Engineer: This site is a mostly helical surface where acidic and basic side chains lie among hydrophobic ones, so a binder has to cover greasy patches without stranding charges. The target is a RelE/StbE family mRNA interferase toxin from Rudanella, part of a type II toxin-antitoxin system.

Target sequence: MQYTIAWTENARDEIRAILDYMLDHWEDGVTNRLADEIQKVADQLSAFPYLGIQHERYSSLRLIRVKPYYRLLYTVVEEKKEVLILNVLDTRQQ

Starting nanobody: QVQLQESGGGLEQAGDSLRLSCAASGLRFSFNDIGWFRQAPGKEREFVAYIDLGGDTTYYTNSVKGRFTISRDNAKNTVYLQMNSLKPEDTAVYYCARLRGSGRPTSVDRGDYWGQGTQVTVSS

Predicted complex (target, then binder):
Amino acid sequence: MQYTIAWTENARDEIRAILDYMLDHWEDGVTNRLADEIQKVADQLSAFPYLGIQHERYSSLRLIRVKPYYRLLYTVVEEKKEVLILNVLDTRQQ
Amino acid sequence: QVQLQESGGGLEQAGDSLRLSCAASGLRFSFNDIGWFRQAPGKEREFVAYIDLGGDTTYYTNSVKGRFTISRDNAKNTVYLQMNSLKPEDTAVYYCARLRGSGRPTSVDRGDYWGQGTQVTVSS
């Protein structure tokens, strides 16, 4: 069973900002590797939507790691068979 | 190095169809906003079509709506512009660009990486 992956506008803006920053400051190869890691995790969630760890405070939210130092905050909308990505978080800012 | 390369331009008759391609190296189109722009002789570069990072949202300048379609093939890392019902007014050099930030999809100023362009000429 495959779940669709959806991104909130906020998560899309966070991806844009991260990739803009990386293109400004890092090699093209580093930016491509991050894009590939995001896609890999999205594909995993499509197949295994509950793979991420439940959020400590909000039980409907889950977190999953994207190498090297990001996490996706998401929820599963079972009615739609949808994984909704809410945020892309930088774990170095914890 | 990010490099974008347009291809598929040529000489066409009014009413004909043409498909442009934009291929990239050093950049994944699947997580980037991409636009097609065009520049006719003596005119400023203008917006033609846009596809967002998710591929869910497309937007077109009014003069091409219903005739042009932007699409993306993630496996080939390529964005396309299908141009149907060509008009002499479509004659221009066509550019693809990666669009930074979250401004208006029509803004040339969002383009931070551009291809070299491909010429499309439409005779009546």

Analyst: Every structure and binding effect here is computed, and none is measured. Numbering runs sequentially along each chain, without an antibody scheme. Each mutant is compared with the reference, the best design so far.

Engineer: What do R98T and S102T do together in CDR3?

Analyst: They are predicted to diminish binding greatly. The binder's Arg98 forms a salt bridge with target Asp20 and rests against Leu23, while its Ser102 only grazes Asp13 and Arg16. The mutant has no reliable placement. Losing the arginine is the likelier cause, though the pair cannot prove it.

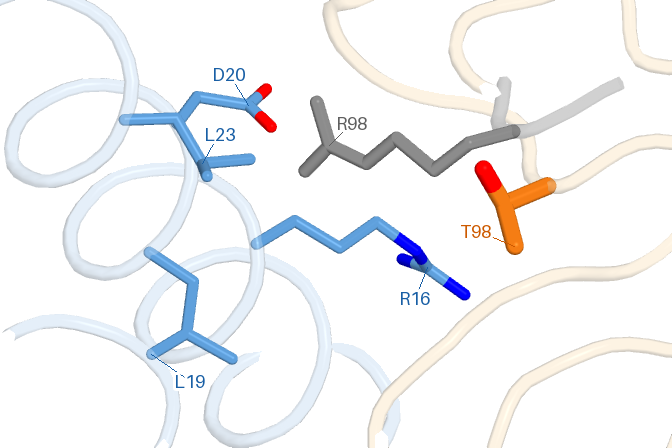
R98T near target Arg16, Leu19, Asp20 and Leu23, with the old side chain gray, the new one orange and target residues blue. Dashes in these pictures mark polar contacts in a single prediction; a bond that most other predictions lack is treated as absent in the text.

Engineer: And S102A alone?

Analyst: Predicted binding is essentially unchanged. Alanine gives up the faint contacts with target Asp13 and Arg16, so the serine hydroxyl seems dispensable.

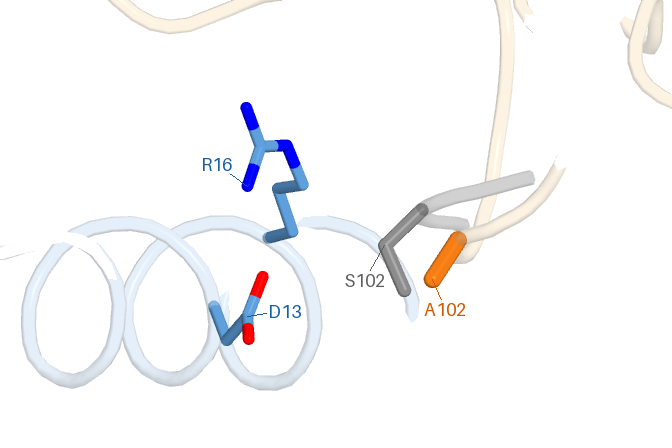
S102A beside target Asp13 and Arg16.

Engineer: What about N32S in CDR1 with R100S in CDR3?

Analyst: That mutant underperforms badly in silico. The binder's Asn32 merely brushes target Leu19, but its Arg100 lies against Asp20 and pairs with Asp24. No dependable pose remains. I suspect the lost charge pair, although the replacements are not separated.

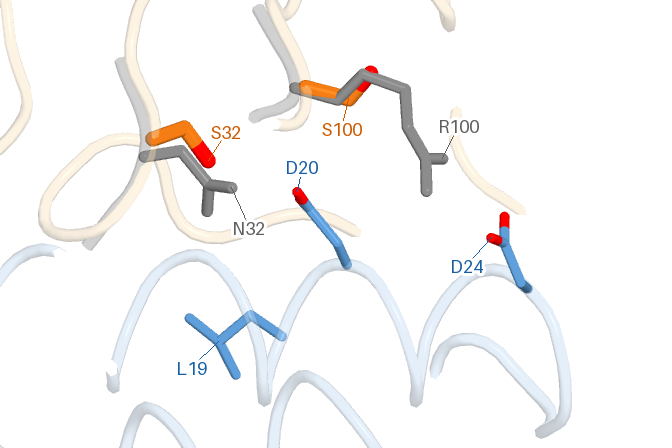
N32S and R100S with target Leu19, Asp20 and Asp24.

Engineer: How does G26Y fare in CDR1?

Analyst: It is predicted to boost binding, and becomes the reference. Glycine skims target Asp28 and Asn32, and tyrosine skims Gly29 and Asn32. Such light contacts do not explain the gain well.

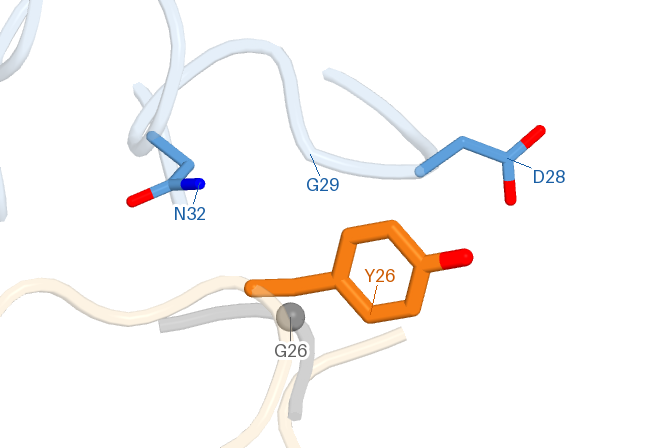
G26Y near target Asp28, Gly29 and Asn32.

Engineer: Staying in CDR1, what happens with F31V?

Analyst: It is computed to be neutral, so Phe31 stays. The ring covers target Trp7, Ile15, Ala35, Ile38 and Gln39. Valine settles against Leu19 and Ala35, while the binder's Ser102 gains a hydrogen bond to Asp13. A smaller hydrophobic group can apparently serve, perhaps helped by that bond.

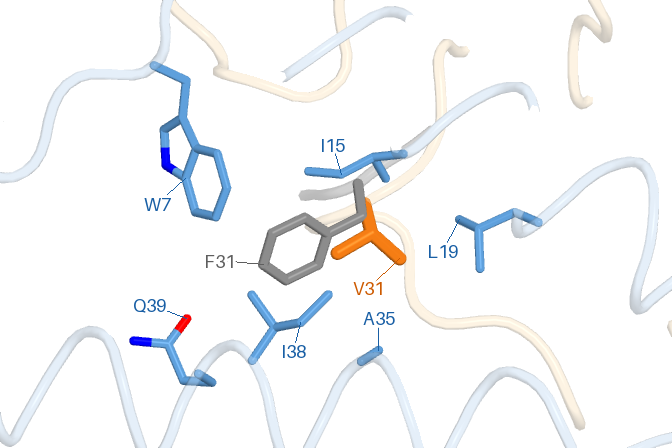
F31V among target Trp7, Ile15, Leu19, Ala35, Ile38 and Gln39.

Engineer: And next door, S30F?

Analyst: That is computed to be strongly unfavorable. Like serine, phenylalanine only grazes target Gln39, and the binder's Arg98 loses contact with Leu23. The ring may disturb the fit while burying little of itself.

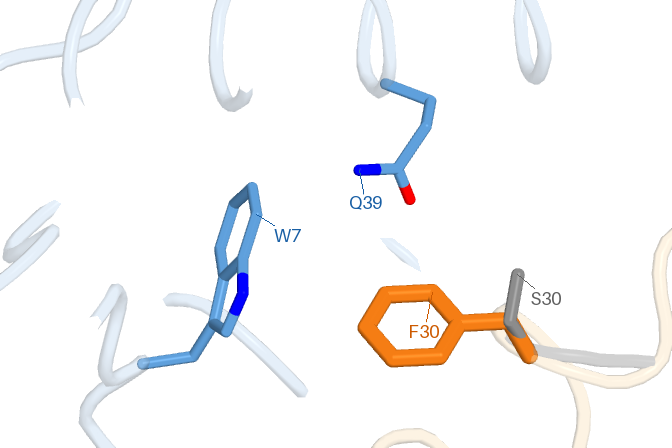
S30F near target Trp7 and Gln39.

Engineer: What comes of G54L in CDR2 with G103S in CDR3?

Analyst: The pair outperforms by a wide margin in silico, and both enter the reference. Gly54 hardly reaches target Arg12, whereas leucine lies against both Arg12 and Trp7, and the binder's Leu53 now meets Ile15. Position 103 has no stable contact either way. Added hydrophobic burial is a plausible cause, but an effect of serine on the loop cannot be excluded.

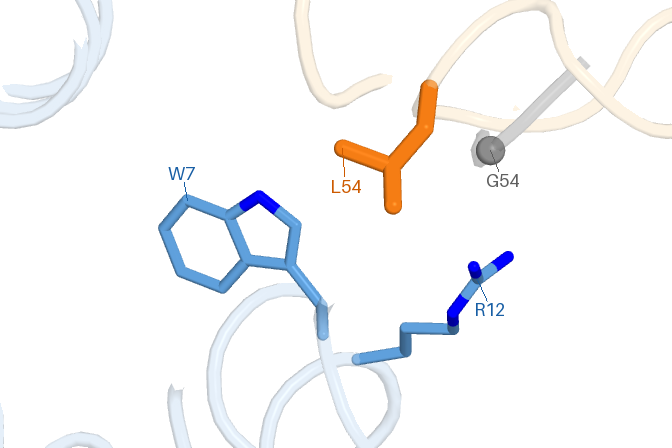
G54L beside target Trp7 and Arg12.

Engineer: How does R98W do?

Analyst: It is predicted to diminish binding sharply, leaving the pose uncertain. Tryptophan offers hydrophobic surface for target Leu23, but cannot reproduce arginine's salt bridge to Asp20.

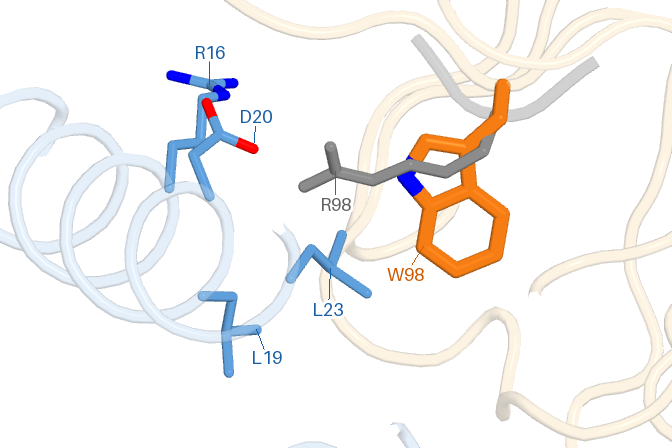
R98W with target Arg16, Leu19, Asp20 and Leu23.

Engineer: And R28A in CDR1?

Analyst: It underperforms severely in silico. The binder's Arg28 hydrogen-bonds through its backbone to target Asn32, lies along Asn32 and Ala35, and pairs with Asp36. Alanine has neither the reach nor the charge, which probably explains why no convincing complex emerges.

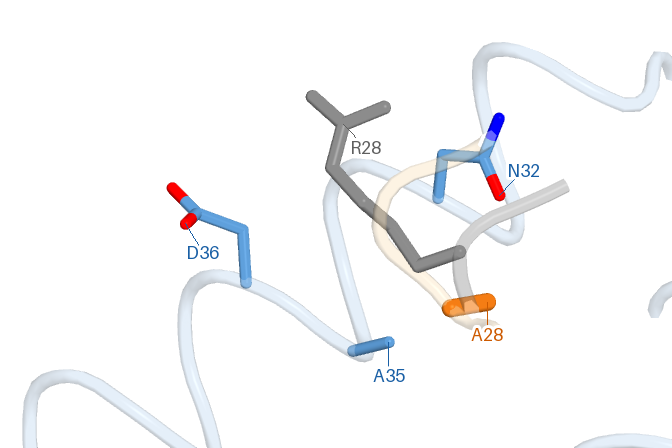
R28A with target Asn32, Ala35 and Asp36.

Engineer: What does Y26F change?

Analyst: Predicted binding holds level, and tyrosine stays. In the current reference, Tyr26 rests on target Asp28, and phenylalanine does the same. The hydroxyl appears to add little.

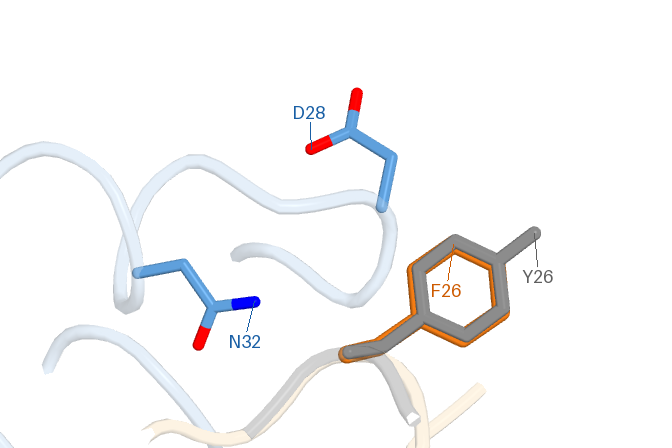
Y26F near target Asp28 and Asn32.

Engineer: What about R28Y?

Analyst: It is computed to be highly unfavorable, with no trustworthy pose. Tyrosine supplies bulk but no positive charge for target Asp36. Taken with alanine, this suggests the position needs arginine's charge and flexible reach.

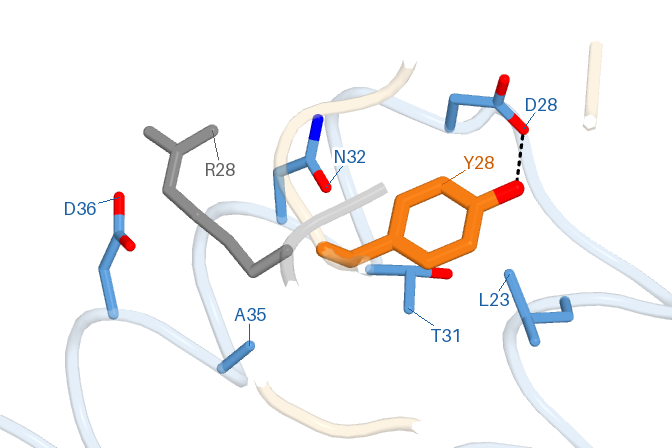
R28Y among target Leu23, Asp28, Thr31, Asn32, Ala35 and Asp36.

Engineer: And R98F?

Analyst: It falls far behind, underperforming in silico with an unresolved binding mode. Threonine, tryptophan and phenylalanine differ in size, yet all remove the charge facing target Asp20, which points to that salt bridge.

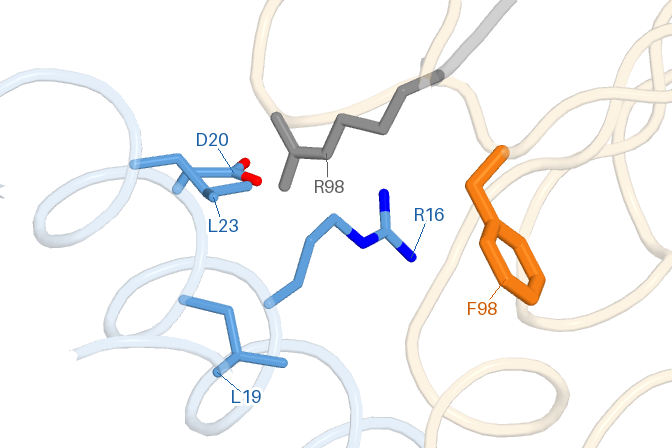
R98F with target Arg16, Leu19, Asp20 and Leu23.

Engineer: How do L54F and S102E fare together?

Analyst: They are predicted to diminish binding. Phenylalanine keeps leucine's contacts with target Trp7 and Arg12. Glutamate presses against Asp13, which serine only brushed, bringing like charges together. Repulsion is a reasonable suspect, but the larger ring may share the cost.

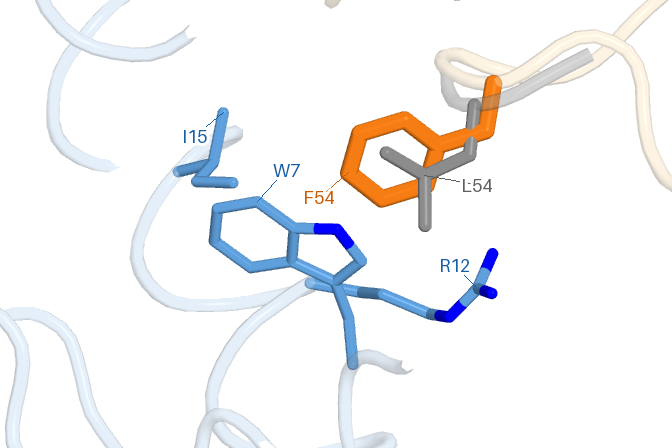
L54F near target Trp7, Arg12 and Ile15.

Engineer: What about Y26G with S102R?

Analyst: The combination is computed to be neutral and is not kept. Glycine gives up the ring's contact with target Asp28, retaining only a light touch there and at Asn32. Arg102 leans on Asp13 and forms a salt bridge with it. Since tyrosine helped earlier, a loss and a gain may be cancelling.

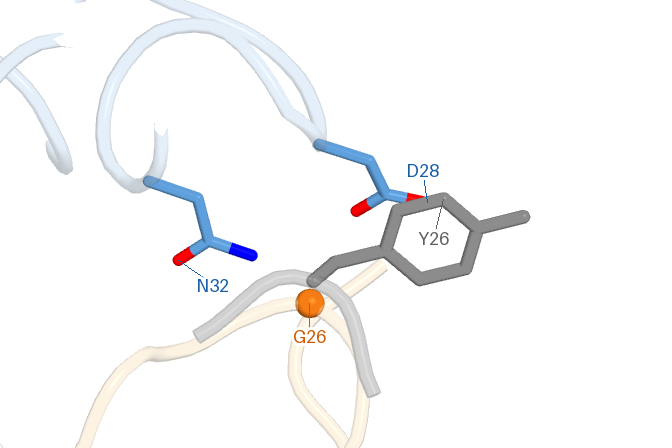
Y26G near target Asp28 and Asn32.

Engineer: And Y113R at the end of CDR3?

Analyst: It ties with the reference in silico, so tyrosine remains. Tyr113 sits against target Leu23, while arginine hydrogen-bonds to that residue's backbone and pairs with Asp28. The binder's Tyr26 leaves Asp28 and gains a backbone hydrogen bond to Asn32. This looks like an even exchange.

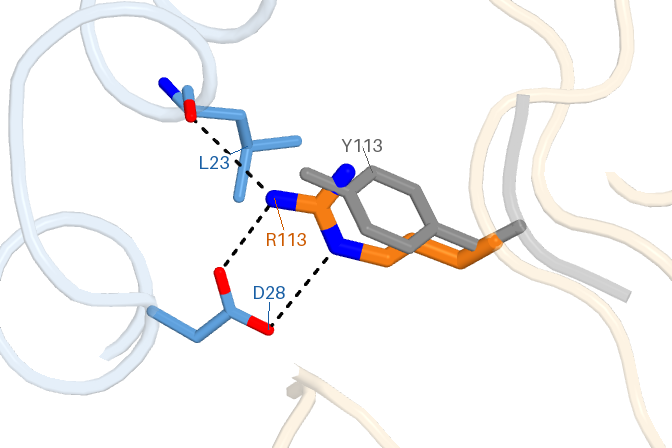
Y113R beside target Leu23 and Asp28.

Engineer: What does L27F do in CDR1?

Analyst: A large drop in binding is predicted. Leucine nestles against target Leu23, but phenylalanine only skims Asp28 and Asn32. The binder's Arg98 switches from Asp20 to Asp28, its Arg28 leaves Ala35, and its Tyr26 leaves Asp28. New contacts from Tyr26 to Asn32 and Asp56 to Arg12 do not make up for this. The ring seems to shift the whole fit.

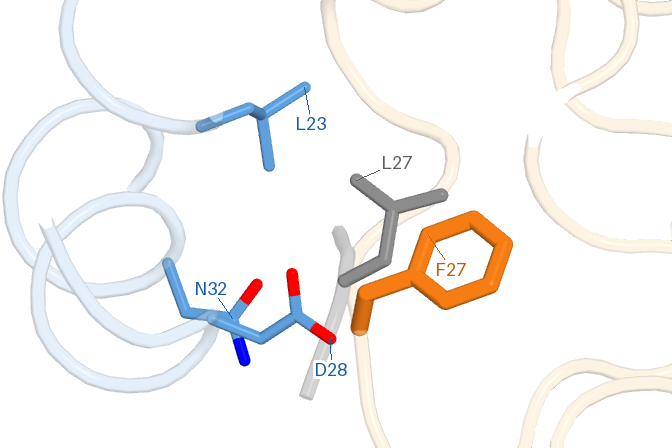
L27F with target Leu23, Asp28 and Asn32.

Engineer: How about N32F with Y50E in CDR2?

Analyst: The pair is computed to be unfavorable. Where asparagine brushed target Leu19, Phe32 covers Leu19, Leu23 and Thr31. Glu50 loses tyrosine's faint contact with Arg16. The binder's Tyr26 gains hydrogen bonds and Asp56 leans on Arg12, but its Arg98 loses Asp20 and Leu23, and its Arg28 loses Ala35. The new ring may crowd Arg98 out, though neither replacement is isolated.

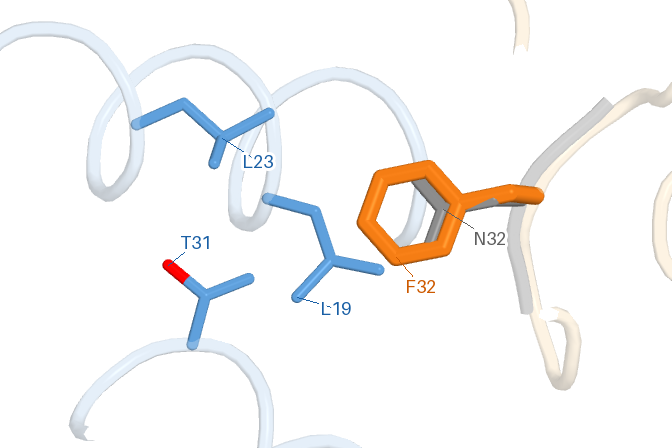
N32F against target Leu19, Leu23 and Thr31.

Engineer: And F31G with R100T?

Analyst: This mutant underperforms heavily in silico and cannot be placed with confidence. It removes both the ring covering the patch around target Ile15 and the salt bridge to Asp24. Either loss could be responsible.

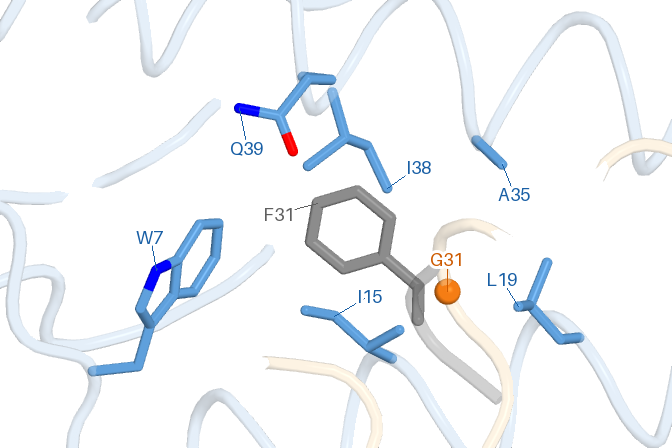
F31G, with the mutant laid onto the reference pose, near target Trp7, Ile15, Leu19, Ala35, Ile38 and Gln39.

Engineer: What happens with L54Y?

Analyst: It is predicted to diminish binding substantially. Tyrosine keeps target Trp7, contacts Ile5 and hydrogen-bonds to its backbone, but loses leucine's contact with Arg12. Phenylalanine kept that contact, so the hydroxyl may be drawing the ring away.

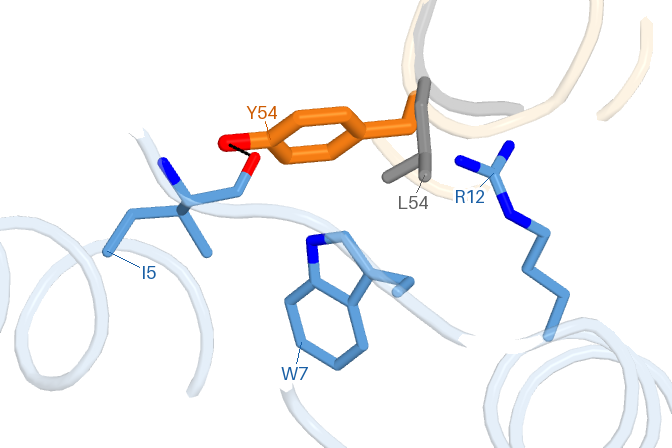
L54Y with target Ile5, Trp7 and Arg12.

Engineer: Which design comes out best overall?

Analyst: The one carrying G26Y, G54L and G103S, which far outperforms the start in silico and has a confidently predicted interface.

Final sequence: QVQLQESGGGLEQAGDSLRLSCAASYLRFSFNDIGWFRQAPGKEREFVAYIDLLGDTTYYTNSVKGRFTISRDNAKNTVYLQMNSLKPEDTAVYYCARLRGSSRPTSVDRGDYWGQGTQVTVSS

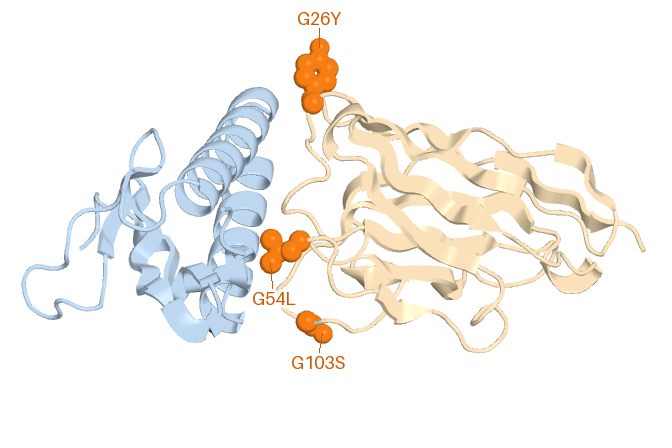
The final complex, with the target pale blue, the binder pale orange and side chains that differ from the start as orange spheres.

Engineer: So what does this target want from a binder?

Analyst: The predictions favor arginines facing its acidic residues: binder Arg28 to Asp36 and Arg98 to Asp20, with Arg100 to Asp24 supported only by paired replacements. The target's Arg12 is met by binder Asp52 and Asp56, and its Arg16 by Asp33, though these go untested.

Among those charges, the predictions favor hydrophobic groups of fitting size: leucine at 27 against target Leu23, leucine at 54 against Trp7 and Arg12, phenylalanine or valine at 31, and an aromatic ring at 26. Positions 102 and 113 allow some variation, though an acid at 102, beside target Asp13, is suspect. They disfavor neutralizing the arginines, phenylalanine at 27 or 30, and tyrosine at 54. New contacts appear to be a poor trade when they displace the pairing of binder Arg98 with target Asp20.